Side chain by side chain: a minibinder for a Fulvivirga NTF2 family protein

A tryptophan sits on a loop of the nuclear transport factor 2 family protein from Fulvivirga, offering its broad indole ring to a partner. It belongs to a site that also takes in a helix, other loops, and strands rich in aromatic and basic residues. Here a 78-residue minibinder is varied against that surface.

The target sequence: MRKIIIPVLFCFLLSYDIYAQNSNTEEKAVLDVVEQLFDGMRAADSAMVHAVFYNKVEFYTAFTNKEGKRVLHEGALQGFLDAVGSPHDVIWDELIWDTEIRIDGNLAQVWTKYAFYAGDKFSHCGVDSFHLFKSEVGWKIFHLTDTREWKNCNVPDDIKEKHKKNP

The starting binder: QNRLTPEELARALQRLAFGEDAEAAAAMERIRAYARSGGASPRALERVEKLAKEFEGEDRESVRFLLMLDLLEIFRDQ

The two are predicted to dock like this:
């Protein structure tokens, strides 16, 4: 009786391919949620922005104030939603690059460089740090902390071109 | 009068965040005058005045943006 070893090895290779495809699929799903945040900001659509967040979310900005003091400023979801939905003269355009995504089960982390434009005017850059939870209805942001820099941002040329096409 | 319509308040908040330094300073003073004149409850007014002190002298738009977010929340909640 000949042993059927090939089917076992083939199952391992198929399992590897399925695992790799699922990891890419989950990374895309996480990135799509982060991009929906930015699309909602661009559209001044507070409902689109609200949809990416979990029902409990923490916001912070870590920066150095004008007096040289380190500040961890706590934001609030409703304040941010009100800002997005309020009348404003210019499009808010946030763009990202060098994005890193880590996923373990129902937890995701996104660490990314960003640049923020208010209309044609460059405002600031830094890092966005996200934590997401995979809920029953998909990935939701439950933590967002950003840093802020005003110079030496090294915004890539393709990101600058993308901004020009967005306004 | 020191009254602001909802639209005028929103524009003042935008000028605070994105305006040049003098425009942002003038917008902050309009918001404070509005709050003092009955545009804010006593508790909300106290919060507005605390923020104004905390952000005094800040000329960076992205930091004034944080002030705008806080003020929007305060005026919504009252």
């Amino acid at each position: 009786m000949r042993k059927i070893i090939i089917p076992v090895l083939f199952c391992f290779l198929l399992s590897y391919d399925i695992y790799a495809q699922n990891s890419n699929t989950e990374e895309k799903a996480v990135l799509d949620v982060v991009e929906q945040l930015f699309d909602g900001m661009r559209a001044a659509d507070s409902a689109m922005v609200h949809a990416v967040f979990y029902n409990k979310v923490e916001f912070y900005t870590a920066f150095t104030n004008k007096e040289g003091k380190r500040v961890l400023h706590e934001g609030a979801l409703q304040g941010f939603l009100d800002a997005v939905g309020s009348p404003h003269d210019v499009i808010w355009d946030e763009l990202i690059w060098d994005t890193e995504i880590r996923i373990d089960g129902n937890l995701a982390q996104v660490w990314t460089k960003y640049a923020f434009y208010a209309g044609d005017k460059f405002s600031h850059c830094g890092v966005d740090s996200f934590h997401l939870f995979k809920s029953e209805v998909g990935w939701k942001i439950f933590h967002l902390t950003d840093t802020r820099e005003w110079k030496n941002c090294n915004v890539p040329d393709d990101i600058k071109e993308k901004h020009k096409k967005n306004p | 009068q020191n009254r602001l319509t909802p639209e005028e308040l929103a524009r003042a908040l935008q000028r605070l965040a994105f305006g040049e330094d003098a425009e942002a300073a003038a917008a902050m003073e309009r918001i404070r005058a509005y709050a003092r004149s009955g545009g804010a409850s006593p508790r909300a007014l106290e919060r507005v005045e605390k923020l104004a002190k905390e952000f005094e002298g800040e000329d960076r738009e992205s930091v004034r943006f944080l002030l705008m977010l806080d003020l929007l929340e305060i005026f919504r909640d009252q």

Every structure and every shift in binding described here comes from computation, and none has been checked by experiment. Each variant is built on the best design so far, called the template, and is compared with it.

The first variant is p.Asp59Phe, in a binder loop where the aspartate lies against target Lys66 and forms a salt bridge with it. Predicted affinity stays about the same. The phenylalanine finds no lasting partner, which suggests that the salt bridge contributes little. The template is unchanged.

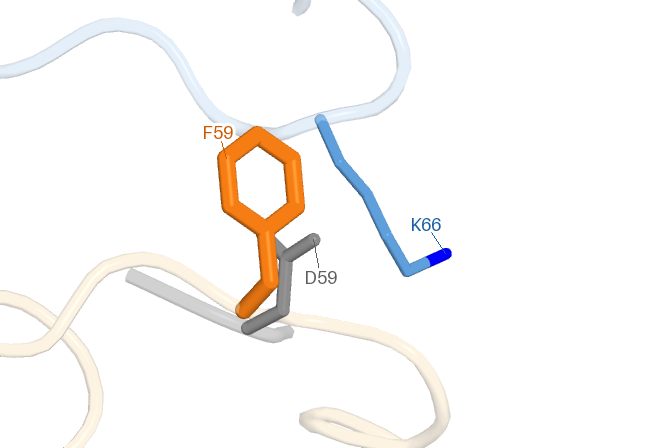
Binder mutation p.Asp59Phe, with the old side chain in gray, the new one in orange and target Lys66 in blue. In every panel, a dashed line is a polar contact in that particular model; the text follows the consensus of the predictions, so the two can differ.

Next come p.Glu58Asp and p.Asp77Glu. Binder Glu58, in the same loop, grazes target Asn65 and Lys66, while Asp77 in helix 4 has no regular contact. The pair makes no real difference to predicted binding and is dropped. Asp58 rests on Lys66, Glu77 stays unengaged, and binder Ser62 loses its hydrogen bond to target Trp150. Both swaps preserve charge, which may be why they are tolerated.

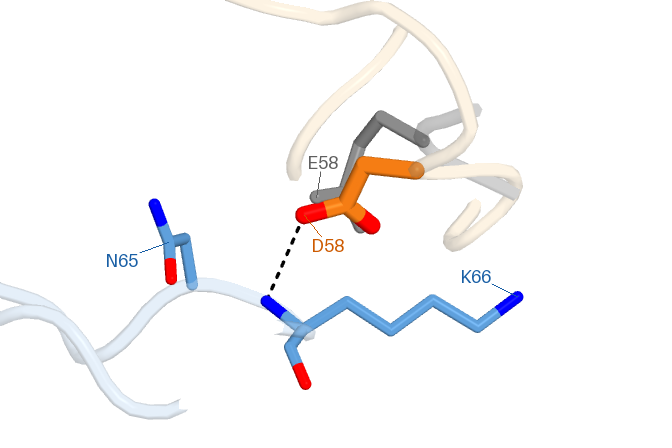
Binder mutation p.Glu58Asp beside target Asn65 and Lys66.

Another variant combines p.Glu20Tyr and p.Leu72Arg. The binder's loop residue Glu20 forms a salt bridge with target Lys121, and Leu72 in helix 4 leans on Asp82 and Ala83 of the target helix. Predicted affinity holds level, so the template stays. Tyr20 only brushes Lys121. Arg72 keeps the leucine's neighbors and hydrogen bonds to target Ser86, but binder Arg76 loses its salt bridge to Asp82. Gains and losses may cancel.

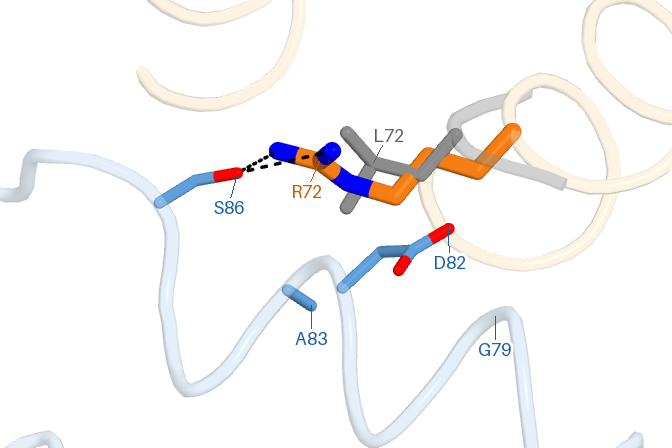
Binder mutation p.Leu72Arg with target Gly79, Asp82, Ala83 and Ser86.

With p.Leu72Phe, the same leucine on target Asp82 and Ala83 changes alone. Predicted affinity rises sharply, and this becomes the template. The ring spans target Gly79, Asp82, Ala83 and Ser86. Glycine and alanine leave a helix surface open, so a flat ring plausibly covers it better than leucine does. Binder Gln14 also gains hydrogen bonds to Ser86 and the Ala83 backbone, although binder Gly57 and Arg60 lose some loop contacts.

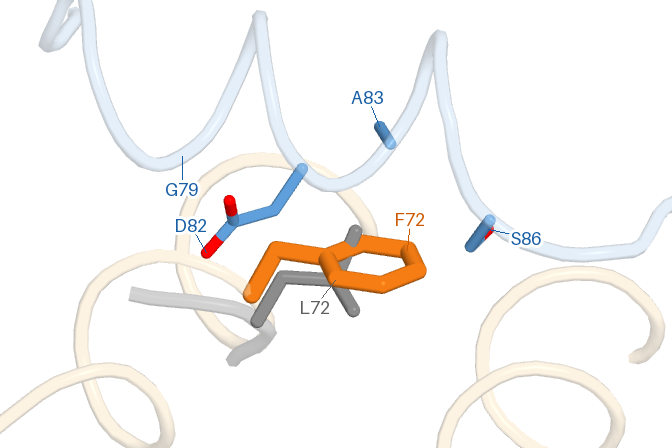
Binder mutation p.Leu72Phe with target Gly79, Asp82, Ala83 and Ser86.

The mutations p.Glu20Ala and p.Leu66Arg replace the partner of target Lys121 and a helix 4 leucine nestled among target Thr61, Phe63, His73 and Arg148. The result is a comparable predicted binder, and neither is kept. Ala20 makes no steady contact, and Arg66 retains only His73. The contacts do not explain why these losses cost so little.

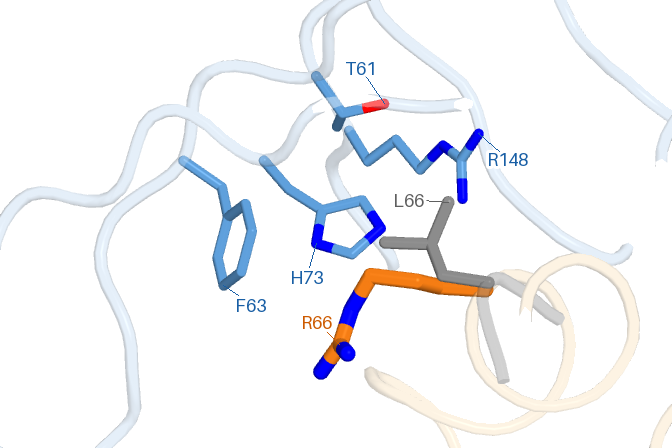
Binder mutation p.Leu66Arg with target Thr61, Phe63, His73 and Arg148.

In the variant carrying p.Glu58Trp and p.Phe72Thr, the outgoing glutamate just reaches target Lys66, and the outgoing phenylalanine covers the patch from Gly79 to Ser86. Predicted affinity falls steeply. Trp58 finds target Phe63 and His73, but Thr72 touches only Asp82, and binder Gln14 loses its bonds to Ala83 and Ser86. Threonine is probably too small for the patch, though the tryptophan may share the blame. The template stands.

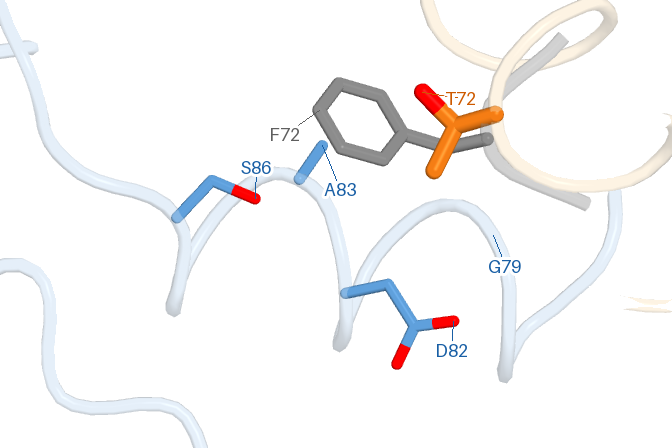
Binder mutation p.Phe72Thr with target Gly79, Asp82, Ala83 and Ser86.

Tyrosines enter helix 4 with p.Glu61Tyr and p.Phe72Tyr. In the template, Glu61 skims target Trp150 and Phe72 lies along the target helix. This is a poorer predicted binder and is set aside. Tyr61 hydrogen bonds to target Lys121, and Tyr72 keeps the phenylalanine's neighbors, yet the same Gln14 bonds disappear. Their loss may matter, but this pair cannot show which tyrosine is responsible.

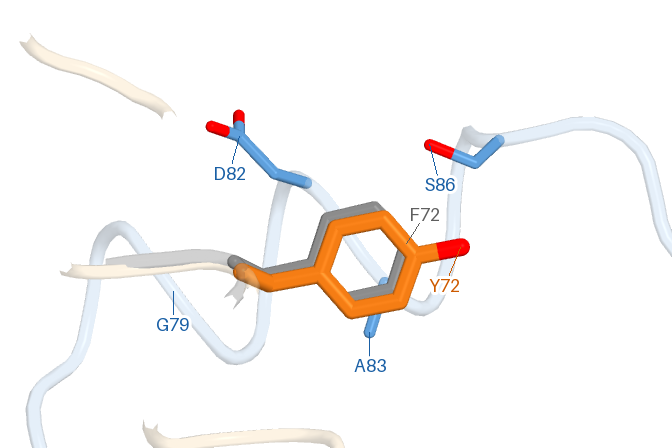
Binder mutation p.Phe72Tyr, from the paired variant, with target Gly79, Asp82, Ala83 and Ser86.

On its own, p.Phe72Tyr adds just a hydroxyl to the ring over target Gly79, Asp82, Ala83 and Ser86. Predicted affinity falls, so phenylalanine stays. The ring contacts persist, but binder Gln14 trades its bonds to Ala83 and Ser86 for one to target His88. The hydroxyl seems to disturb the neighboring polar network, and it may also be costly to shield from water.

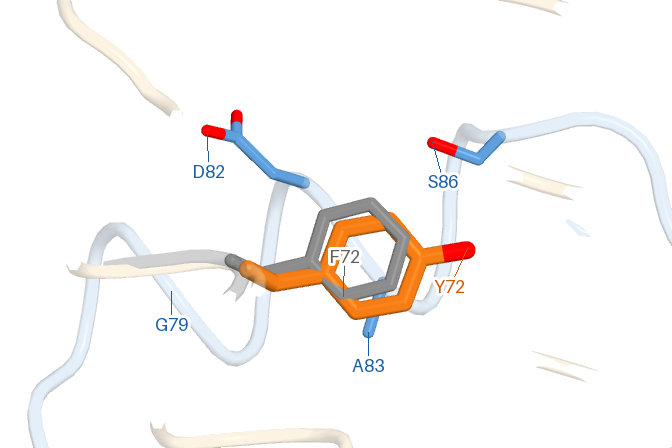
Binder mutation p.Phe72Tyr alone, with target Gly79, Asp82, Ala83 and Ser86.

The mutation p.Leu66Tyr puts a ring where leucine meets target Thr61, Phe63, His73 and Arg148. It gives a poorer predicted binder and is not kept. Tyr66 holds Phe63 and His73 but misses the others. Arginine sheds more without an evident penalty in its paired variant, so the rigid ring's shape is a likelier cause than lost contacts alone.

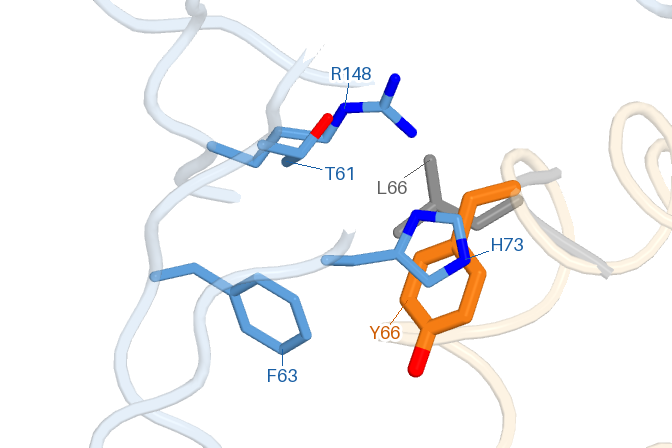
Binder mutation p.Leu66Tyr with target Thr61, Phe63, His73 and Arg148.

Next door in helix 4, p.Phe65Met replaces a ring that presses on target Trp92, Phe116 and Arg148. Predicted affinity rises, and Met65 joins Phe72 in the template. Methionine keeps Phe116 and reaches target His124, leaving Trp92 and Arg148. A flexible hydrophobic chain may settle among these strand residues more easily than a stiff ring.

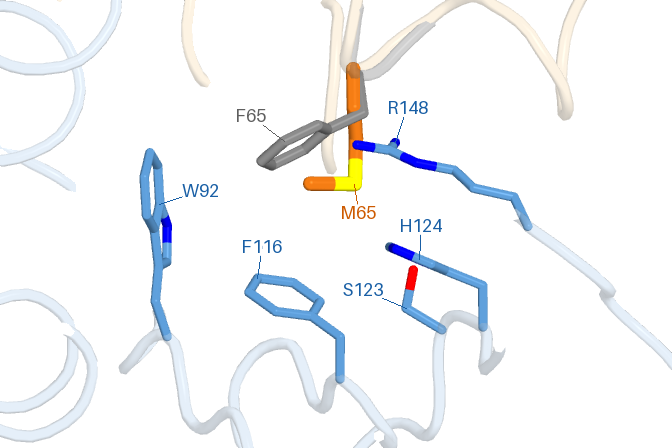
Binder mutation p.Phe65Met with target Trp92, Phe116, Ser123, His124 and Arg148.

Near the start of helix 4, p.Ser62Trp and p.Val63Ile both add bulk. Ser62 sits against target Phe63 and Trp150, while Val63 hardly reaches Phe63. Little changes in predicted affinity, and the template is retained. Trp62 contacts target His124, Arg148 and Trp150, with a backbone hydrogen bond to Arg148, and Ile63 rests on Phe63. This region apparently accepts larger side chains without rewarding them.

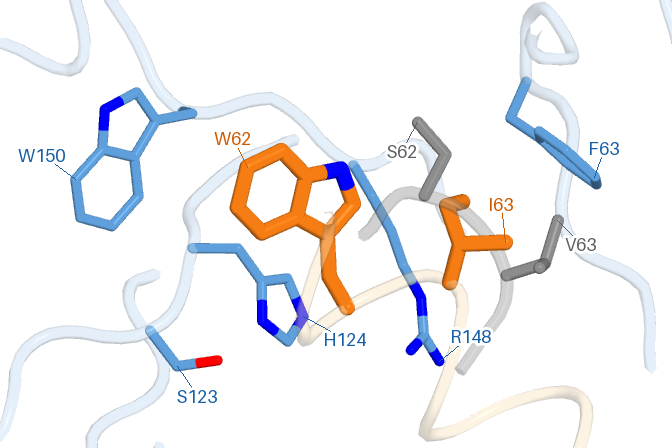
Binder mutations p.Ser62Trp and p.Val63Ile, with the old binder laid onto the new pose, near target Phe63, His124, Arg148 and Trp150.

The following variant pairs p.Phe55Tyr with p.Glu73Gln. Phe55 in helix 3 has no stable target contact, while Glu73 in helix 4 touches target Ala76 and Gly79 and hydrogen bonds to the Gly79 backbone. It is a better predicted binder, and both mutations enter the template. Tyr55 lightly touches target His73, and Gln73 keeps the glutamate's contacts. Binder Arg60 and Glu61 gain hydrogen bonds to the target's Thr64 backbone and Ser123, respectively. A neutral amide may be easier to bury than a charge, but neither mutation can be credited separately.

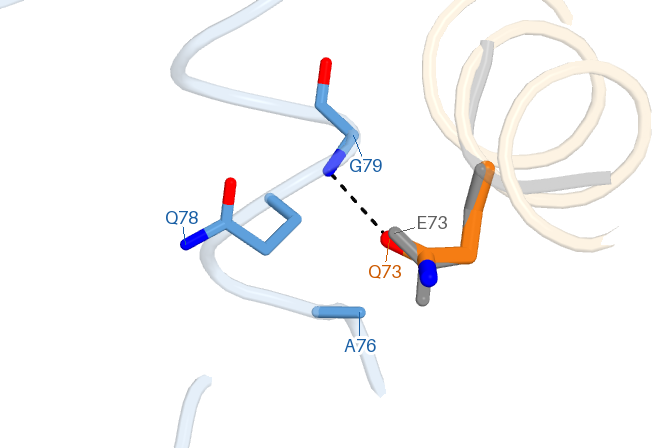
Binder mutation p.Glu73Gln with target Ala76, Gln78 and Gly79.

Both p.Phe72Arg and p.Arg76Gln face the target helix, where Phe72 covers its patch and Arg76 hydrogen bonds to Gln78 and forms a salt bridge with Asp82. Predicted affinity falls a long way, and both are discarded. Arg72 takes over the salt bridge and bonds to target Ser86, while Gln76 bonds to Asp82 and leaves Gln78. Binder Gln14 loses its Ala83 bond. New polar contacts seem a poor substitute for the ring, although either mutation could contribute.

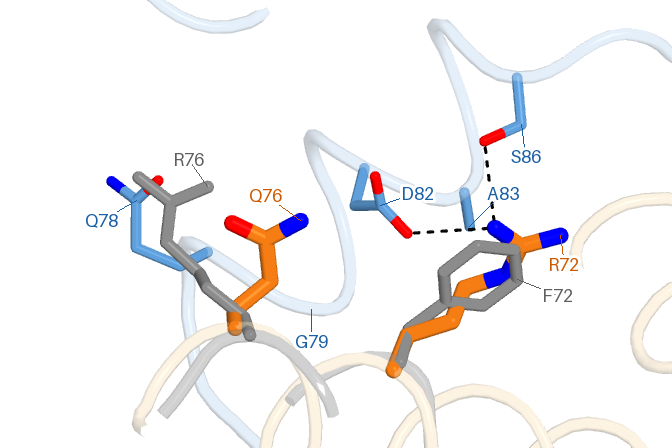
Binder mutations p.Phe72Arg and p.Arg76Gln with target Gln78, Gly79, Asp82, Ala83 and Ser86.

With p.Val63Ala and p.Phe72Ile, smaller hydrophobic residues replace the valine now resting on target Phe63 and the ring on the target helix. The variant is a poorer predicted binder, leaving the template in place. Ala63 loses touch with the target, Ile72 falls short of Ser86, and binder Gln14 no longer bonds to that serine. Reduced coverage at either position could account for the result.

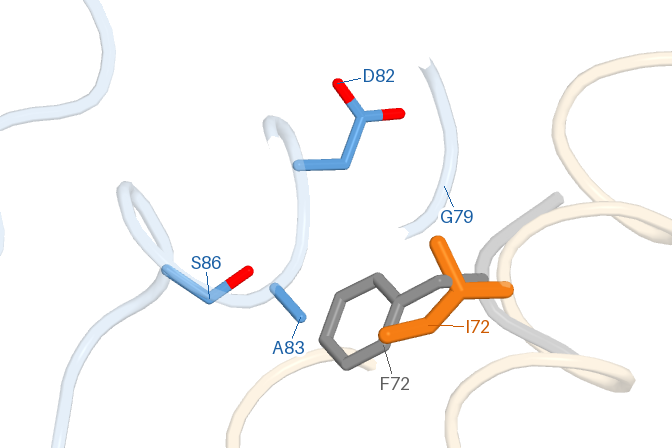
Binder mutation p.Phe72Ile with target Gly79, Asp82, Ala83 and Ser86.

At the head of helix 4, p.Glu61Pro replaces a glutamate that now forms a salt bridge with target Lys121 and a hydrogen bond to Ser123. Predicted affinity is essentially unchanged, and the glutamate stays. Pro61 has no lasting target contact. Proline is often tolerated in a helix's first turn, and the lost polar contacts are probably worth little.

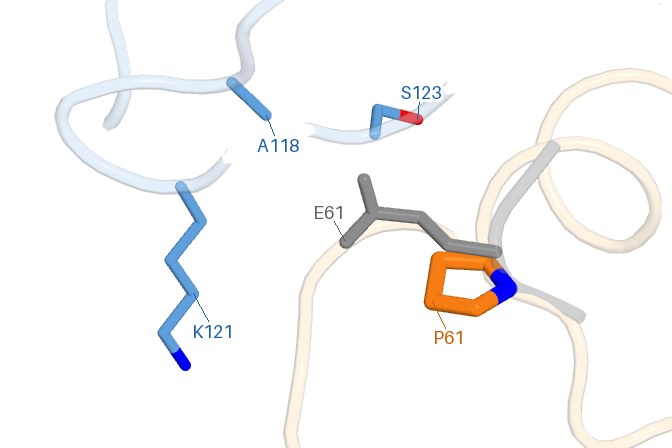
Binder mutation p.Glu61Pro with target Ala118, Lys121 and Ser123.

The best design of the series carries p.Phe55Tyr, p.Phe65Met, p.Leu72Phe and p.Glu73Gln. It is a far better predicted binder than the start, and its interface is modelled with confidence.

Its sequence: QNRLTPEELARALQRLAFGEDAEAAAAMERIRAYARSGGASPRALERVEKLAKEYEGEDRESVRMLLMLDLFQIFRDQ

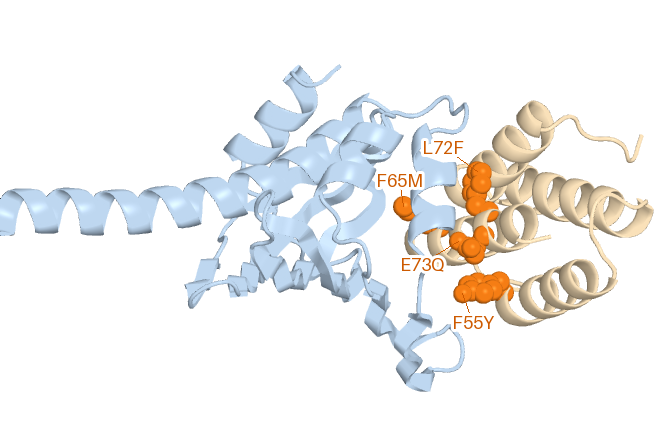
The final complex, with the target in pale blue, the binder in pale orange and side chains that differ from the start as orange spheres.

The predictions favor a binder whose helix 4 carries the interface. The clearest preference is for phenylalanine at binder position 72, over target Gly79, Asp82, Ala83 and Ser86, with helix 1's Gln14 hydrogen bonding alongside. They also favor flexible methionine at 65 against target Phe116 and His124, leucine over tyrosine at 66, and Tyr55 and Gln73 as a pair. In the final model, binder Phe18 and Met68 cover target Trp92, and binder Arg11 and Arg76 pair with target Asp89 and Asp82, though no variant isolates their worth.

Salt bridges from binder positions 20, 59 and 61 to the target's lysines look dispensable, and extra bulk at 62 and 63 brings no predicted gain. What the predictions argue against is tyrosine at 66 and giving up Phe72: even an added hydroxyl lowers predicted affinity, as does every paired variant that replaces this ring with a smaller or charged side chain.